Interviewer: The target is a BadM/Rrf2 family transcriptional regulator from Mycolicibacterium.

Its sequence is: MTLSYGNGHAERSAALFNNRHLVAVVGAIAQIRNNDEFTTRRIAVATSLPDSLVRPVIQRLFTAGILEEVHRSPGPRGATYFRTAEKTGWAELKALCRTVSKGDV

The starting minibinder is: SNREEIKRPIRRLLDRFEKNIEEMTKEQLLGVIEILGGILYGLAKRKGKADEALKFIVRKLKEARKADEEEIRKILREMIREVRKVL

Designer: All structures and effects on binding discussed here are computed predictions, not laboratory measurements.

Interviewer: The first trial is Arg12Lys, in the binder's first helix. What happens?

Designer: Predicted affinity is essentially unchanged, so the starting design remains the incumbent, our best so far. Both side chains are positively charged, and both only graze the target's Glu92.

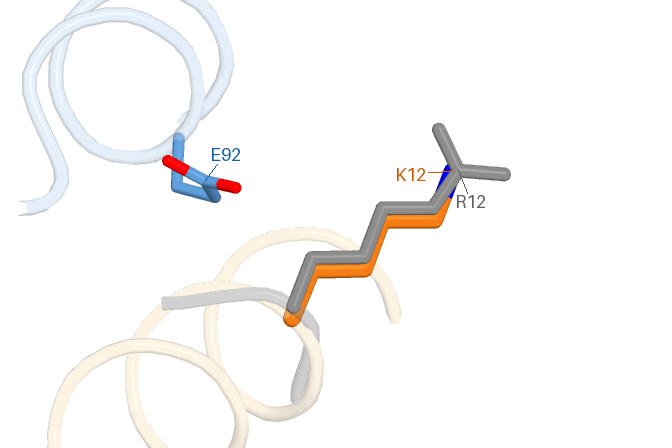
Arg12Lys near target Glu92, with the old side chain gray, the new one orange and the target residue blue. These views use one predicted model apiece and draw its polar contacts as dashes; the text counts only contacts that most of the models share.

Interviewer: What about Leu13Thr, next door?

Designer: The modelled interaction gets much weaker. Leucine rests against target Glu92 and Leu93, whereas threonine hardly reaches them or Leu96. The shorter, more polar side chain probably leaves this space underfilled.

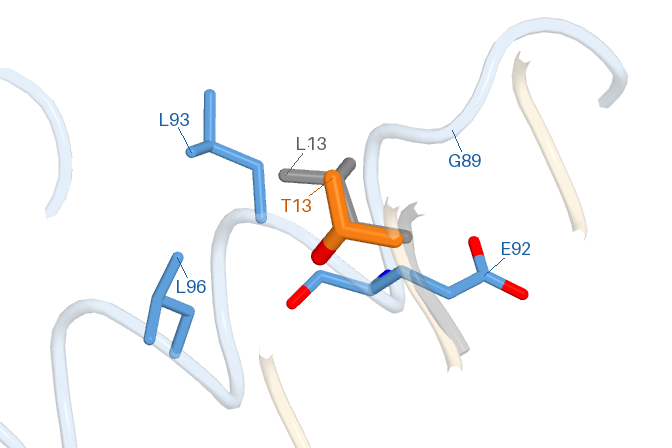
Leu13Thr with target Gly89, Glu92, Leu93 and Leu96.

Interviewer: And Ile10Asn and Leu13Ile, with Ile35Leu in the second helix?

Designer: That ranks far lower. The original residues meet target Leu96, the Glu92 and Leu93 pair, and Arg60, respectively. The variant cannot be placed reliably, and I cannot blame any single replacement.

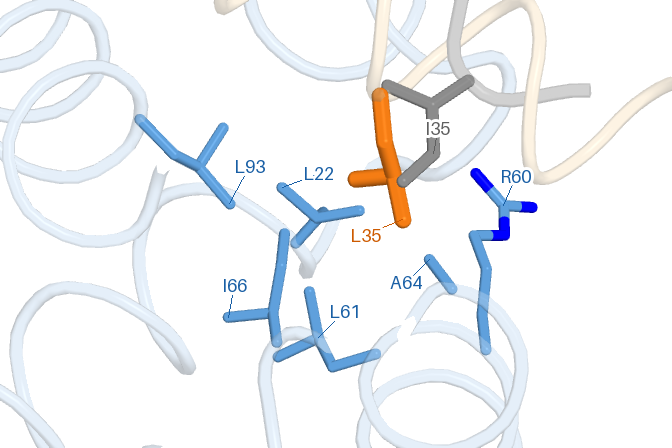
Ile35Leu amid target Leu22, Arg60, Leu61, Ala64, Ile66 and Leu93.

Interviewer: How does Val32Ser, in the second helix, fare?

Designer: Predicted affinity decreases sharply. Valine sits against target Ala64, which serine only brushes, and binder Leu13 loses its packing with target Leu93. Alanine's methyl group probably prefers a hydrophobic partner to a small hydroxyl.

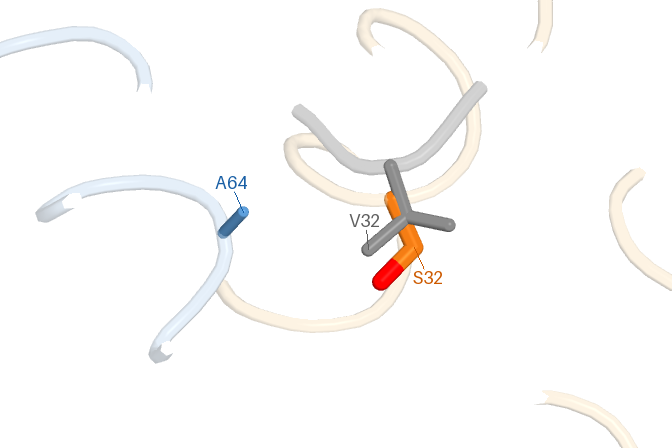
Val32Ser beside target Ala64.

Interviewer: What does Ile35Trp do?

Designer: The modelled interface deteriorates. Isoleucine leans on target Arg60, and tryptophan adds Leu22, Leu61, Ile66 and Leu93. However, binder Leu13 stops packing against that same Leu93, so the bulky ring may gain its contacts at a neighbor's expense.

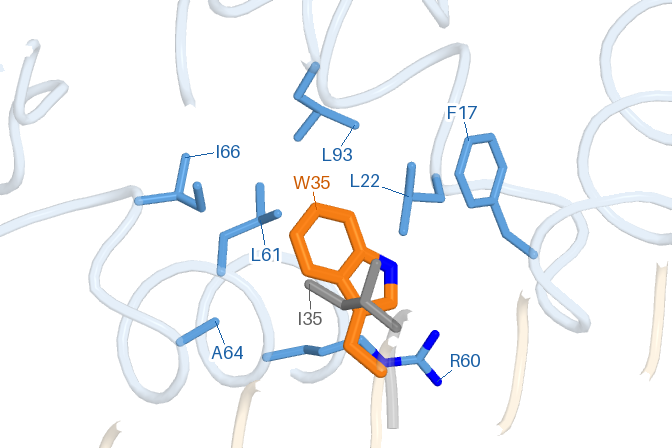
Ile35Trp among target Phe17, Leu22, Arg60, Leu61, Ile66 and Leu93.

Interviewer: Suppose Arg12Lys comes with Glu23Tyr in the first helix and Gln28Asp in the second?

Designer: It is expected to be a much weaker binder. Position 12 still skims target Glu92, but tyrosine gives up the salt bridge to target Lys87 and finds no lasting partner. Position 28 trades packing against target Ala64 and Gly65 for a hydrogen bond between its backbone and Thr63's. The individual effects cannot be separated.

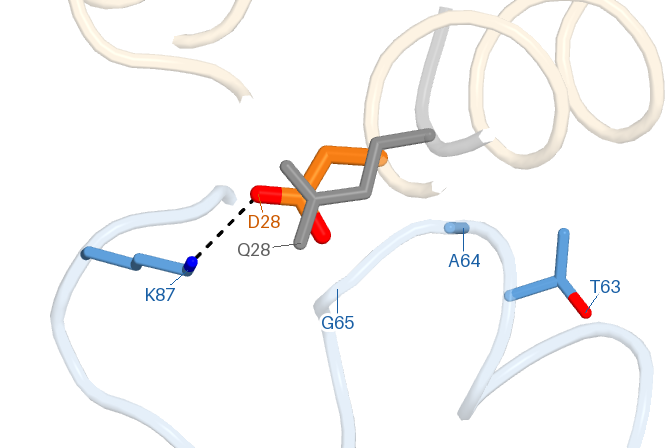
Gln28Asp with target Thr63, Ala64, Gly65 and Lys87.

Interviewer: And Gln28Leu alone?

Designer: It ranks far lower. Glutamine lies against target Ala64 and Gly65, while leucine yields no trustworthy binding geometry. This spot may favor a polar side chain able to approach the target's backbone.

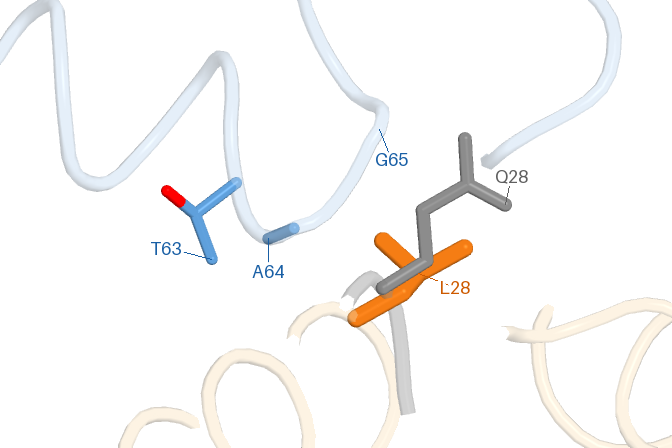
Gln28Leu near target Thr63, Ala64 and Gly65.

Interviewer: Back in the first helix, what about Leu13Glu?

Designer: Predicted affinity decreases greatly. Leucine's fit against target Glu92 and Leu93 gives way to an uncertain placement. Plausibly, a negative charge is costly both to bury and to put beside another glutamate.

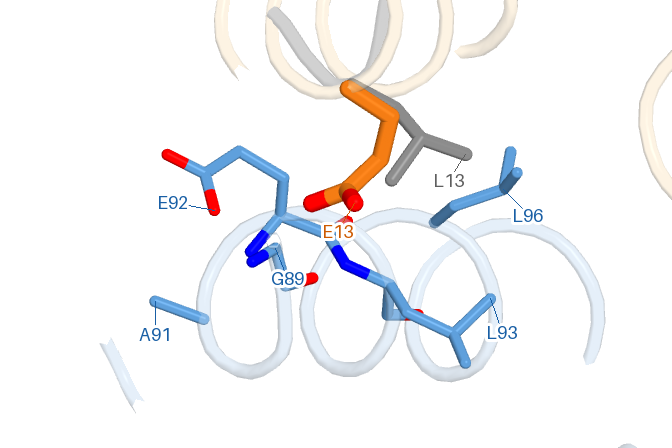
Leu13Glu laid onto the earlier design's pose, with target Gly89, Glu92, Leu93 and Leu96.

Interviewer: What comes of Val32Ile?

Designer: It ranks about level, so the incumbent keeps valine. Both residues nestle against target Ala64, suggesting that either branched hydrophobic side chain supplies what serine lacks.

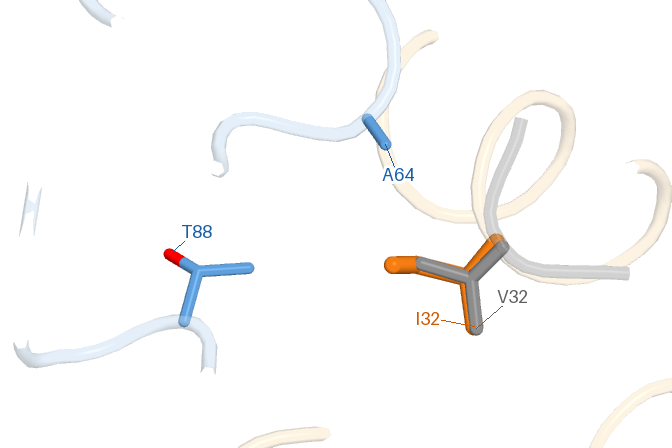
Val32Ile with target Ala64 and Thr88.

Interviewer: How about Ile10Met, Phe17Lys and Asn20Asp, all in the first helix?

Designer: The modelled interface deteriorates badly. The original residues respectively pack against target Leu96, brush Thr88 and hydrogen-bond to Lys87's backbone. The binder now sits differently, and none of the replacements holds a steady contact. Which one drives the shift is unclear.

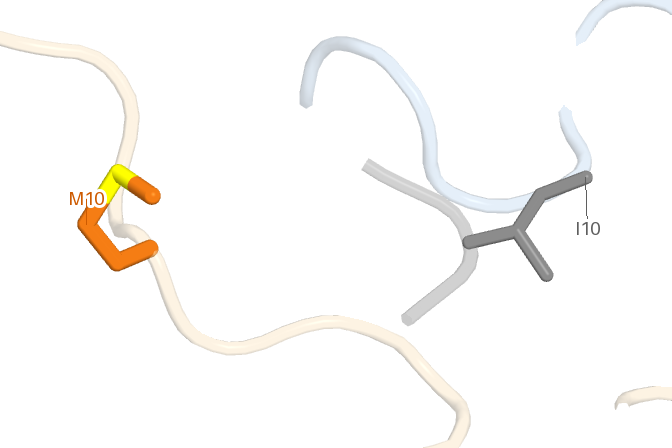
Ile10Met, with the old binder laid onto the new pose and no target residue close enough to draw.

Interviewer: And Asn2Ser, near the binder's amino terminus?

Designer: The modelled interaction stays about as strong, so asparagine remains. A glancing contact with target Gly103 becomes packing against Asp104, with no evident benefit.

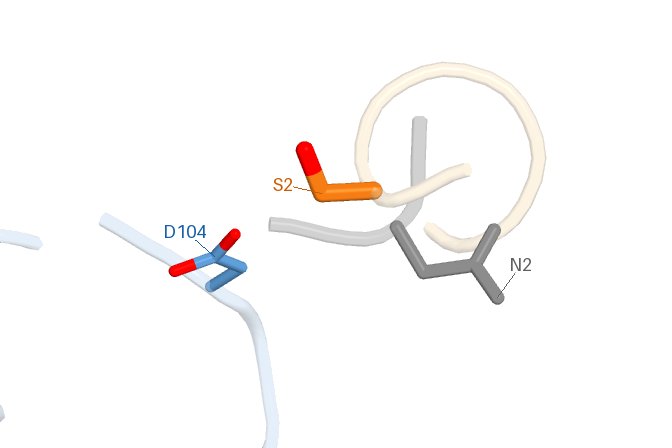
Asn2Ser beside target Asp104.

Interviewer: What if Glu5Tyr and Glu23Asp, in the first helix, accompany Gln28Leu?

Designer: This trial ranks far lower. The incumbent's residues graze target Thr99, form the Lys87 salt bridge and cover Ala64 and Gly65, but the variant has no dependable placement. Gln28Leu does similar damage alone, so it may be enough to explain this.

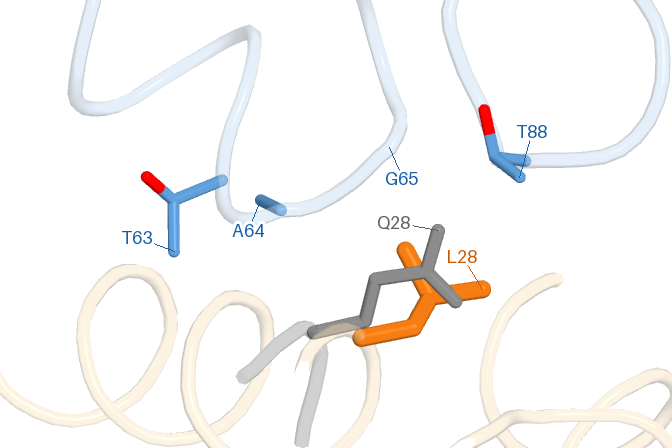
Gln28Leu with target Thr63, Ala64, Gly65 and Thr88.

Interviewer: Now take Ile10Met, Arg16Leu and Asn20Asp, along the first helix.

Designer: The modelled interaction gets far weaker. The old residues provide packing against target Leu96, a salt bridge to Glu92 and a hydrogen bond to Lys87's backbone. The new contacts are uncertain, but leucine cannot form a salt bridge and aspartate lacks asparagine's side-chain hydrogen bond donor. Either could contribute.

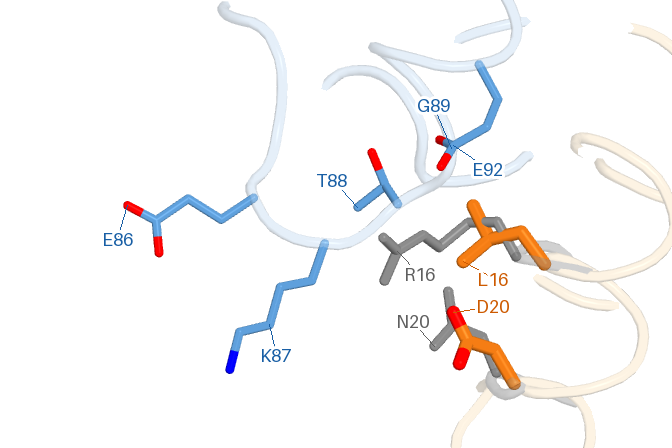
Arg16Leu and Asn20Asp with target Glu86, Lys87, Thr88, Gly89 and Glu92.

Interviewer: What happens with Gln28Asn?

Designer: Predicted affinity increases, and this becomes the incumbent. Glutamine packs against target Ala64 and Gly65. Asparagine keeps Ala64 and hydrogen-bonds to the backbone of target Thr63 through both its backbone and its side chain. Binder Leu13 also gains packing against target Gly89. The shorter amide seems to have a suitable reach, with hydrogen bonding that a leucine side chain cannot offer.

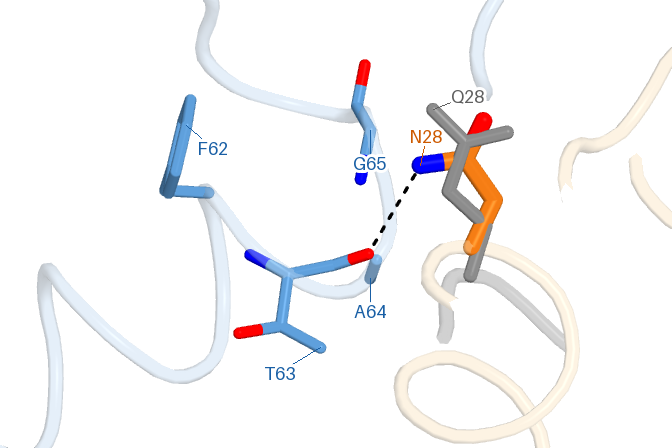
Gln28Asn alongside target Phe62, Thr63, Ala64 and Gly65.

Interviewer: With Asn28 carried forward, what does Leu13Ile do alone?

Designer: The variant is expected to be a weaker binder. Isoleucine retains target Glu92 and Leu93 but loses Gly89. Since the two side chains are isomers, shape apparently matters here as well as hydrophobicity.

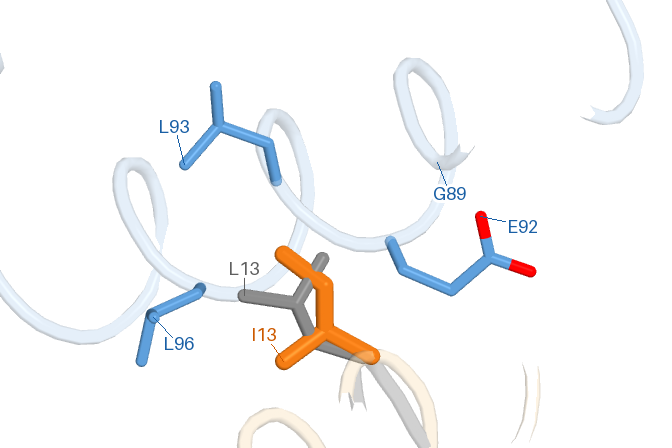
Leu13Ile with target Gly89, Glu92, Leu93 and Leu96.

Interviewer: And Leu13Ile together with Glu27Ser and Asn28Asp in the second helix?

Designer: Predicted affinity decreases steeply. Isoleucine again loses target Gly89. Serine hydrogen-bonds to the backbone of target Thr63, a residue glutamate only grazes, while aspartate leaves Thr63 and Ala64 for Thr88 and a salt bridge with Lys87. Other contacts form around that target loop, but binder Ile35 loses target Arg60. The rearranged interface may fit less well, though no one replacement is shown to cause the whole drop.

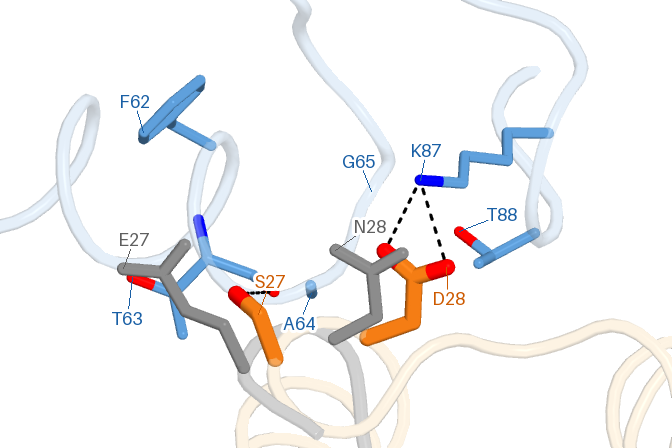
Asn28Asp and Glu27Ser with target Phe62, Thr63, Ala64, Lys87 and Thr88.

Interviewer: What about Glu27Arg, Gly38Asn and Arg46Gln, along the second helix?

Designer: The modelled interface improves, and all three join the incumbent. Where glutamate skims target Thr63, arginine lies against Phe62 and Thr63 and hydrogen-bonds to Phe62's backbone. Glycine hardly meets target Leu16, Phe17 and Asn18, whereas asparagine packs against the latter two and hydrogen-bonds to Phe17's backbone. Position 46 loses a faint touch on target Val105. The new bonds plausibly help, but no replacement is tested alone.

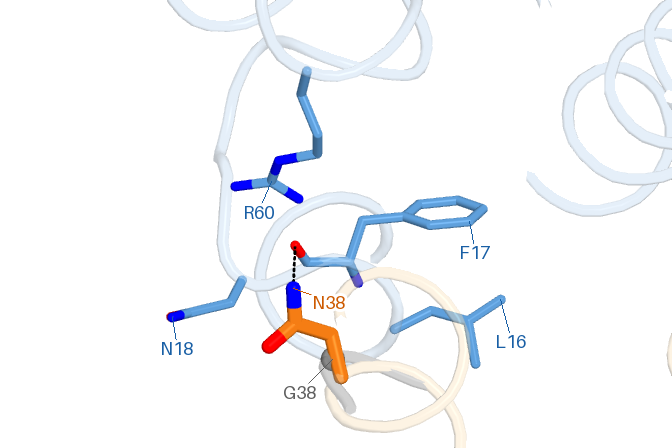
Gly38Asn near target Leu16, Phe17, Asn18 and Arg60.

Interviewer: Where does that leave the design?

Designer: The overall best carries Glu27Arg, Gln28Asn, Gly38Asn and Arg46Gln. It ranks far higher than the start, and its interface is confidently predicted.

Its sequence is: SNREEIKRPIRRLLDRFEKNIEEMTKRNLLGVIEILGNILYGLAKQKGKADEALKFIVRKLKEARKADEEEIRKILREMIREVRKVL

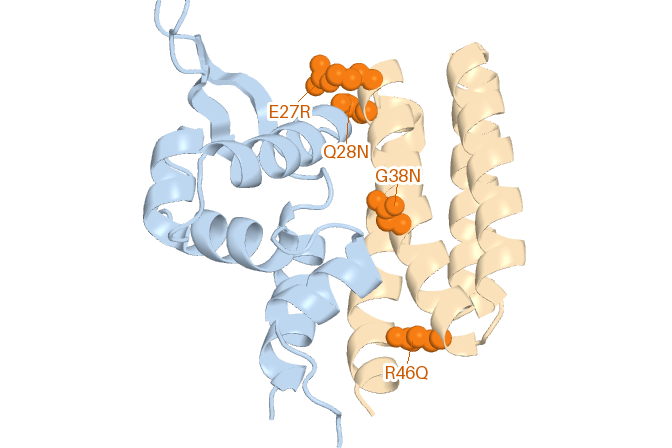
The final complex, with the target pale blue, the binder pale orange and the side chains that differ from the start as orange spheres.

Interviewer: So what does this target want from a binder?

Designer: The predictions favor closely fitted hydrophobic residues, flanked by polar groups that reach the target's backbone. In the binder's first helix, Ile6, Pro9 and Ile10 cover target Leu96, and position 13 prefers leucine against target Gly89, Glu92 and Leu93. Binder Arg16 supplies the salt bridge to Glu92, and binder Asn20 bonds to the backbone of target Lys87, though neither is tested alone.

In the second helix, they favor asparagine at 28 for target Thr63, valine or isoleucine at 32 for Ala64, and isoleucine at 35 for Arg60. Binder Ile39 and Leu43 cover target Leu16. Arginine at 27 and asparagine at 38 add bonds to the target's backbone, and are favored as a set with glutamine at 46.

They disfavor polar, acidic or beta-branched residues at 13, leucine at 28, serine at 32 and tryptophan at 35. Aspartate at 28 is also suspect, although it appears only in combinations. Extra contacts alone do not ensure higher predicted affinity, especially when existing packing is lost.